# Variants of a minibinder against a Pontibacter STAS/SEC14 domain-containing protein

The target was a STAS/SEC14 domain-containing protein from Pontibacter.

Target sequence: MVLSSTPYHHVEYYQPHNVIVSQWYGACSSEEYREALYTFLNFVRSNNVPYAISDRRMLPSISLEDLEWTLDEYLEDFCKLPLKRYAFINSFDPVAEKQIQQLIEREKQLPFPFKIKVFQDLTSAYRWVLEEDEV

Starting binder: MSEEEKEERIEISVEYLARNYKIYKDAGIDQEVIDVLIAIFKTMVDIAINYGISFEMLLKKMELDVKKAQ

All structures and binding effects described here were predicted by computer rather than measured in a laboratory.

Round 1. I53V was computed to be positive for binding against the starting design. This binder residue, in the loop between helices 2 and 3, rested against target Y25 and M58. Valine kept both hydrophobic contacts with one carbon fewer, while binder L37 lost touch with target T123, so the contacts did not explain the gain. The variant became the template, the best design so far, on which further mutations were made.

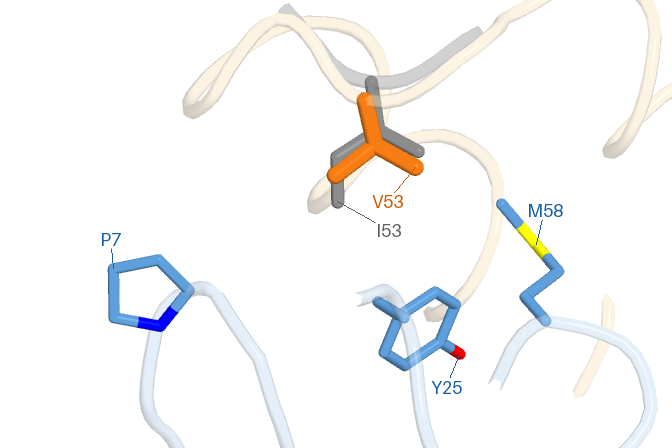
I53V with target P7, Y25 and M58, showing the old side chain in gray, the new one in orange and target residues in blue. Each close-up shows one of several predicted models, with close polar atoms joined by dashes; the description keeps to bonds found in a majority of the models.

Round 2. Modeling suggested that, upon D65E, the binder lost much of its affinity. In helix 3, D65 had formed a salt bridge with target R57, hydrogen-bonded to the backbone of target L122 and used its own backbone to bond with target T123. Glutamate held no stable contact, and the binder sat differently on the target. Since the charge was unchanged, the extra length was the likely problem. The template kept D65.

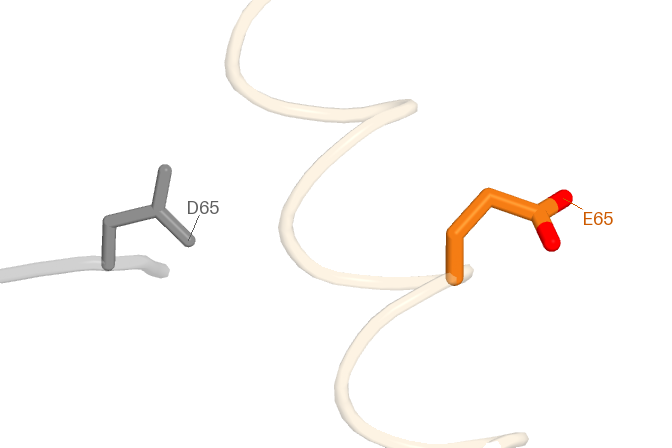
Close-up of the binder mutation D65E.

Round 3. The V36H/L64E variant probably bound far less strongly than the template and was dropped. In helix 2, V36 had nestled against target Y14 and Y126; histidine gained a hydrogen bond to Y126 but lost Y14. In helix 3, L64 had leaned on target F92, whereas glutamate only grazed target R57, Q120 and D121. Both mutations gave up a contact with an aromatic ring, and neither could be blamed alone.

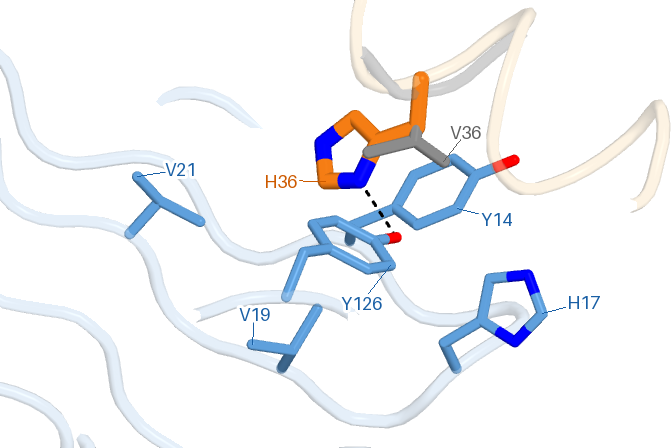
V36H with target Y14, H17, V19, V21 and Y126.

Round 4. Y24E, set against the template, gave much weaker predicted binding. The tyrosine in binder helix 1 had both lain against target T123 and hydrogen-bonded to it. With glutamate, the binder could not be placed reliably, suggesting that a flexible, charged side chain could not replace the ring and its hydroxyl. Y24 stayed.

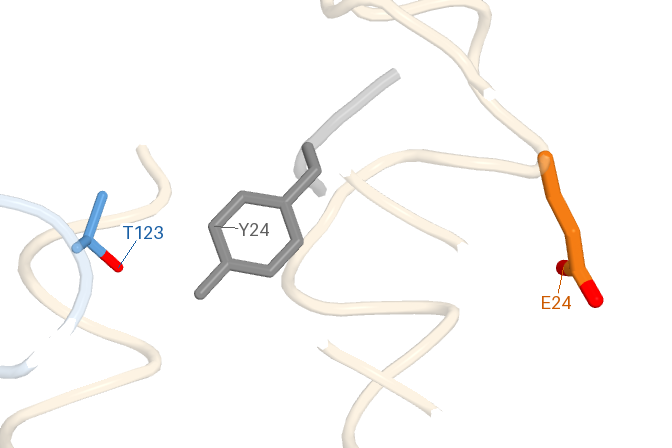
Y24E with target T123.

Round 5. A69L had a positive computed effect on binding relative to the template. Near the end of helix 3, alanine had only brushed target T123, and leucine lightly reached target R127 as well. Elsewhere, binder I29 gained contact with R127 and binder L37 regained T123, while binder K68 stopped resting on target D121. The benefit may have come from this resettling of neighboring residues. A69L joined I53V in the template.

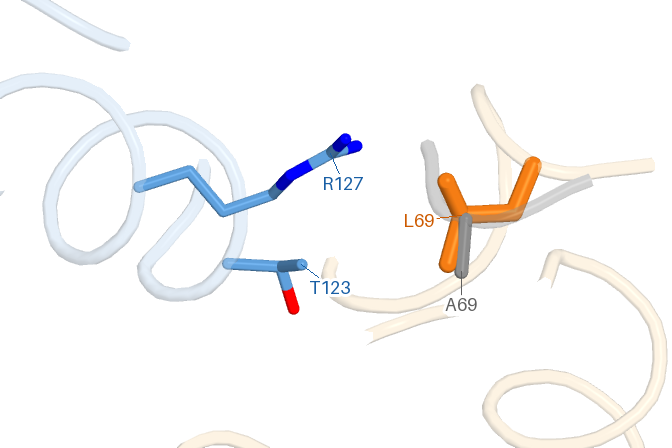
A69L with target T123 and R127.

Round 6. Modeling suggested that, upon Y51N, the binder roughly retained its affinity. Tyrosine and asparagine at this helix 2 position both sat against target P7, so that contact apparently did not need an aromatic ring. The template was unchanged.

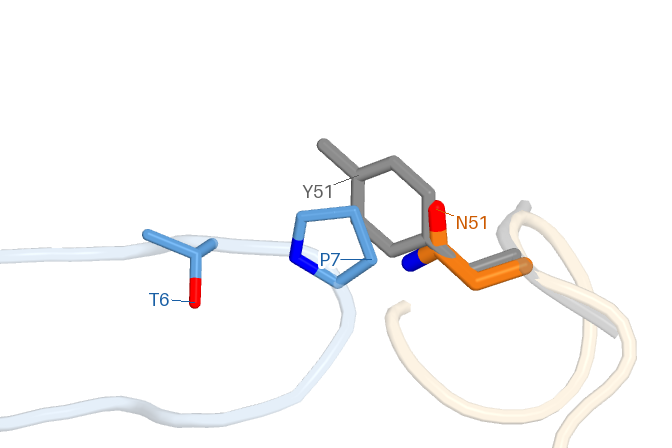
Y51N with target T6 and P7.

Round 7. The I47R variant probably bound about as strongly as the template. In helix 2, isoleucine had lain against target H10 and Y25. Arginine kept Y25 and hydrogen-bonded to target S5, H10 and the T6 backbone, while binder I40 picked up target V21. The new bonds may only have repaid the cost of immobilizing a long, charged side chain and stripping away its water. The mutation was not kept.

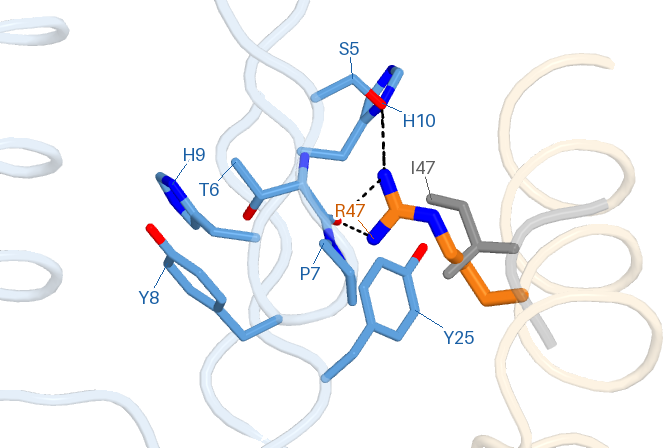
I47R with target residues including S5, T6, H10 and Y25.

Round 8. E32Q, compared with the template, gave about equivalent predicted binding. Either side chain in helix 2 merely skimmed target H17, which suggested that the negative charge mattered little at this edge of the interface. The template retained E32.

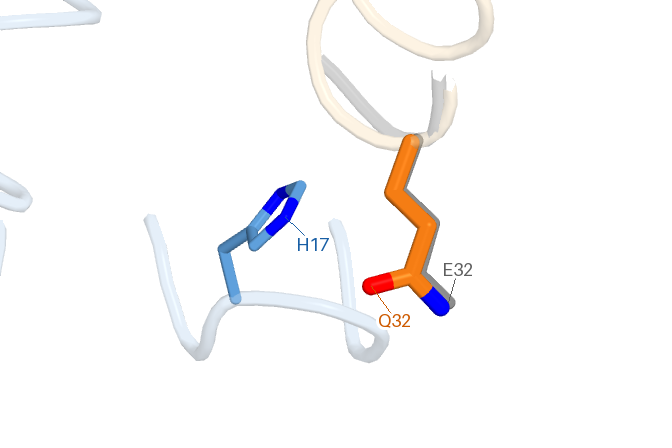
E32Q with target H17.

Round 9. D65S was computed to be strongly negative for binding versus the template. No dependable arrangement of the complex emerged. Serine can hydrogen-bond, but it lacks the charge behind aspartate's salt bridge with target R57. Taken with D65E, this suggested that the position needed both the charge and the reach of aspartate, which was kept.

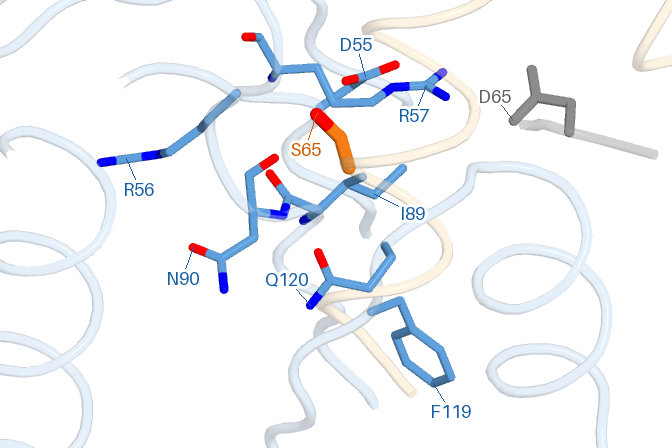
D65S with target residues including D55, R57, F119 and Q120.

Round 10. Modeling indicated that, with Y24N/V36M, the binder lost a great deal of affinity, and the pair was discarded. Methionine in helix 2 preserved valine's contacts with target Y14 and Y126 and added target H17. The short asparagine in helix 1, however, lost tyrosine's hold on target T123. Given Y24E, removing the tyrosine was the likelier cause, although V36M was not tested alone.

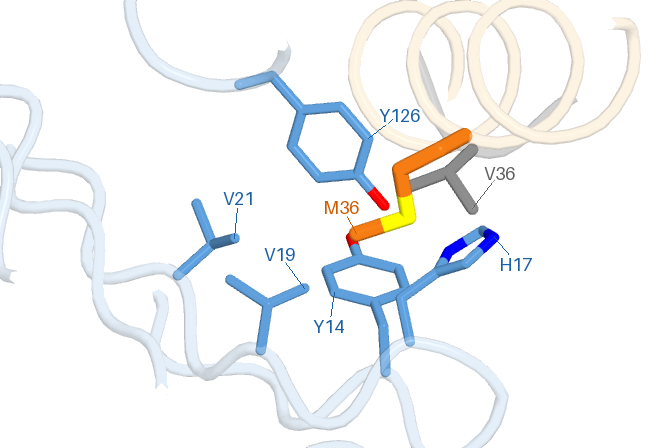
V36M with target Y14, H17, V19, V21 and Y126.

Round 11. The L64S variant probably bound about as well as the template. In helix 3, leucine's contact with target F92 gave way to a hydrogen bond from serine to the backbone of target Q120. The trade may have been even, or L64 dispensable because binder M57, K60 and K61 also met F92. The template kept leucine.

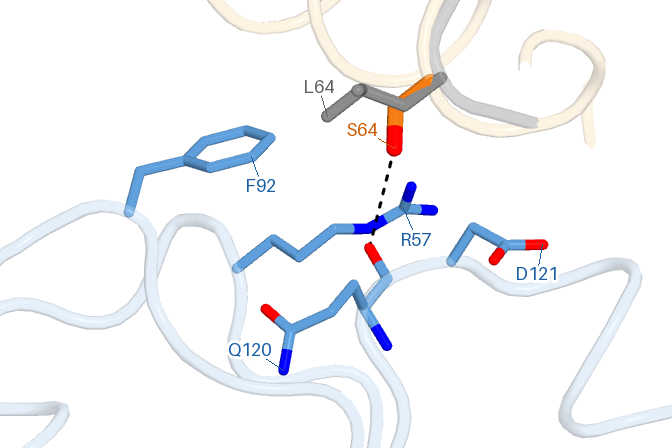
L64S with target R57, F92, Q120 and D121.

Round 12. Y51Q/M57K versus the template came out roughly equivalent in predicted binding. Glutamine in helix 2 still touched target P7, and lysine in helix 3 lay against target M58 and F92 as methionine had. Lysine's long hydrocarbon stem plausibly stood in for the similarly unbranched methionine. Neither mutation was carried forward.

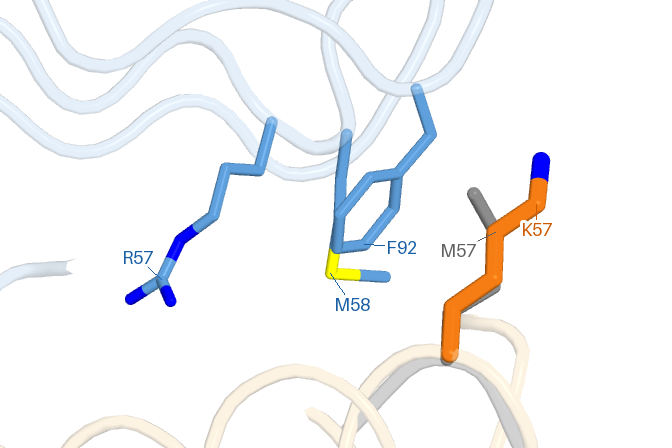
M57K with target R57, M58 and F92.

Round 13. D65H had a large negative computed effect on binding relative to the template. As with serine, the binder's placement became uncertain. Histidine is bulkier than aspartate and lacks its negative charge, so it presumably could not reproduce the links to target R57 and the L122 backbone. D65 again remained.

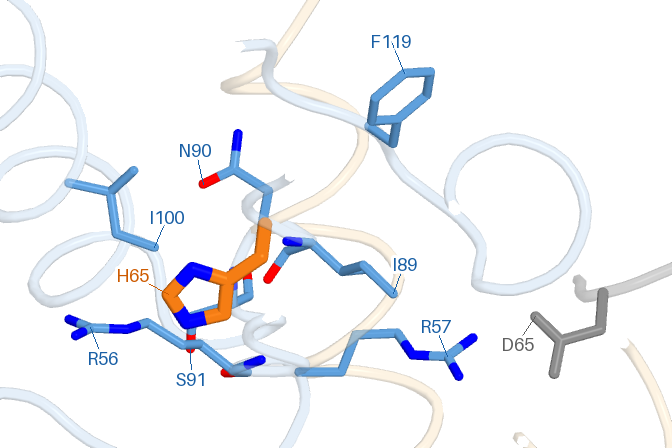
D65H with target residues including R56, R57, I89 and F119.

Round 14. Modeling suggested that, upon L37A, the binder's affinity fell sharply. From helix 2, leucine had fitted against target L122, T123 and Y126, while alanine made no lasting contact. A lone methyl group was probably too small to cover this largely hydrophobic patch, and a new contact between binder E32 and target H17 did not compensate. L37 was retained.

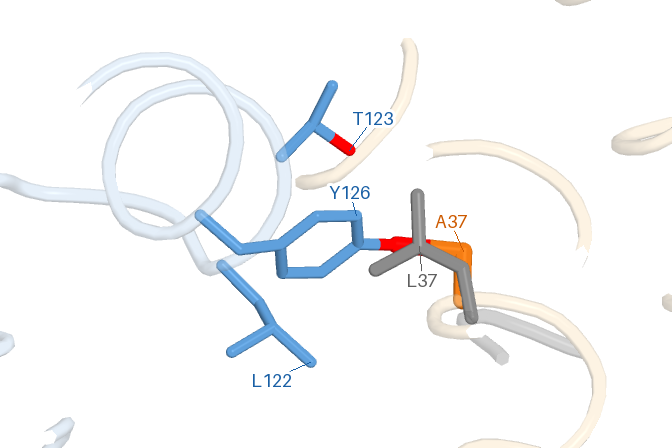
L37A with target L122, T123 and Y126.

Round 15. The S54L variant probably bound much less strongly than the template and was set aside. Serine, in the loop before helix 3, had only grazed target M58; leucine found no consistent partner, and the binder docked differently. So slight a contact did not explain the loss. One possibility was that the small polar residue helped shape the turn into the helix.

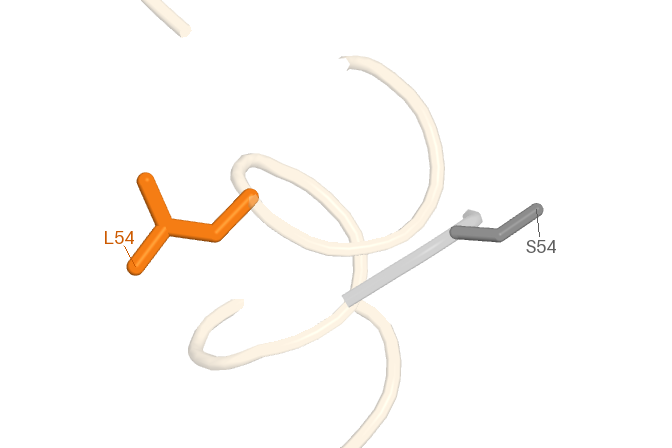
Close-up of the binder mutation S54L.

Round 16. L64F, weighed against the template, was predicted to bind about equally. Phenylalanine in helix 3 met target F92 just as leucine had, and pairing two aromatic rings brought no evident advantage. Like L64S, this pointed to a position tolerant of different sizes. The template stayed as it was.

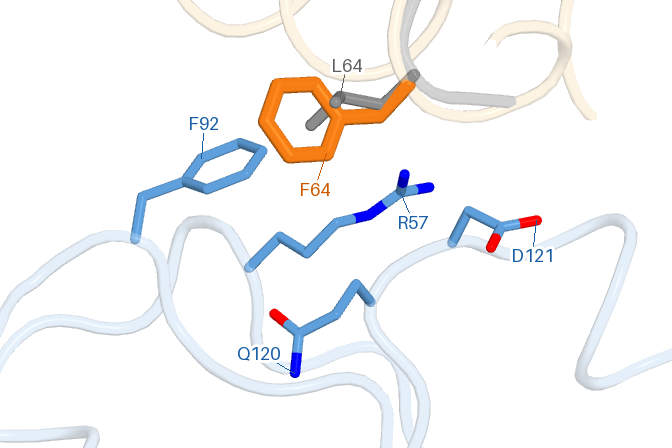
L64F with target R57, F92, Q120 and D121.

Round 17. F41H/L58V was computed to be positive for binding against the template, and both mutations were adopted. In helix 2, histidine only brushed target L122, as phenylalanine had. In helix 3, L58 had made no regular contact, but valine settled against target Y25 and M58. Meanwhile binder M44 lost Y25 and binder V53 lost M58. The rearranged hydrophobic cluster may have fitted better, but the two mutations' contributions could not be separated.

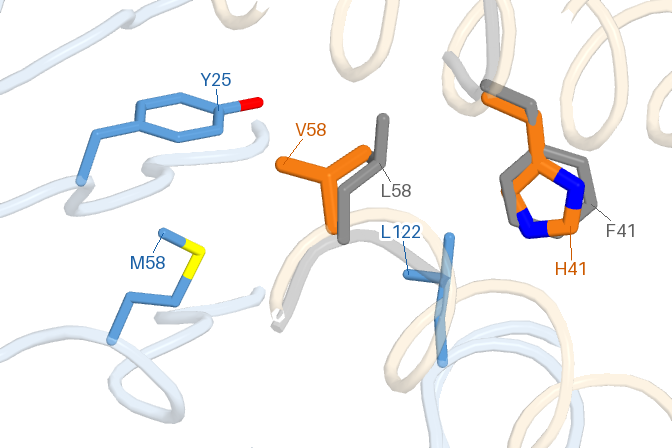
L58V and F41H with target Y25, M58 and L122.

The best design overall carried F41H/I53V/L58V/A69L. It was predicted to bind far better than the starting design, with a confidently modeled interface.

Final binder: MSEEEKEERIEISVEYLARNYKIYKDAGIDQEVIDVLIAIHKTMVDIAINYGVSFEMVLKKMELDVKKLQ

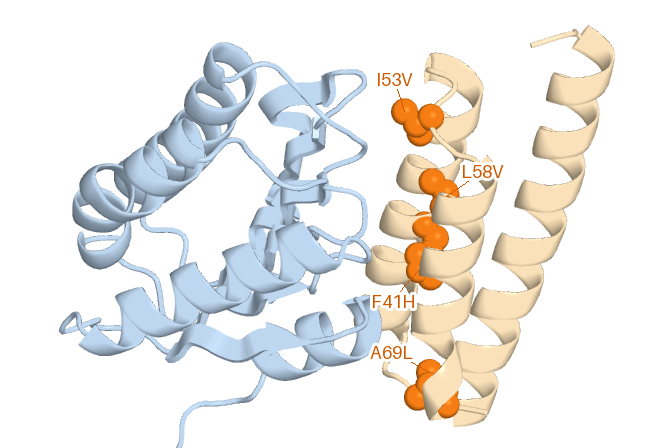
The whole final complex, with the target in pale blue, the binder in pale orange and side chains that differ from the start as orange spheres.

Against this target, the predictions most clearly favored keeping three binder residues. Position 65 called for aspartate, short and negatively charged, facing target R57 and the L122 backbone. Position 24 called for tyrosine, offering both a ring and a hydrogen bond to target T123. Position 37 called for leucine's hydrophobic bulk against target L122, T123 and Y126.

Around these, the favored design placed valines at 53 and 58 by the target's Y25 and M58 patch, with histidine at 41 and leucine at 69. Binder V36 and I40 covered target Y14, and binder K61 formed a salt bridge with target D55, although I40 and K61 were never varied. Binder positions 32, 47, 51, 57 and 64 accepted certain polar replacements without predicted gain, even where new hydrogen bonds formed. The predictions argued against replacing D65 or Y24, shrinking L37, putting leucine at loop position 54, or combining V36H with L64E.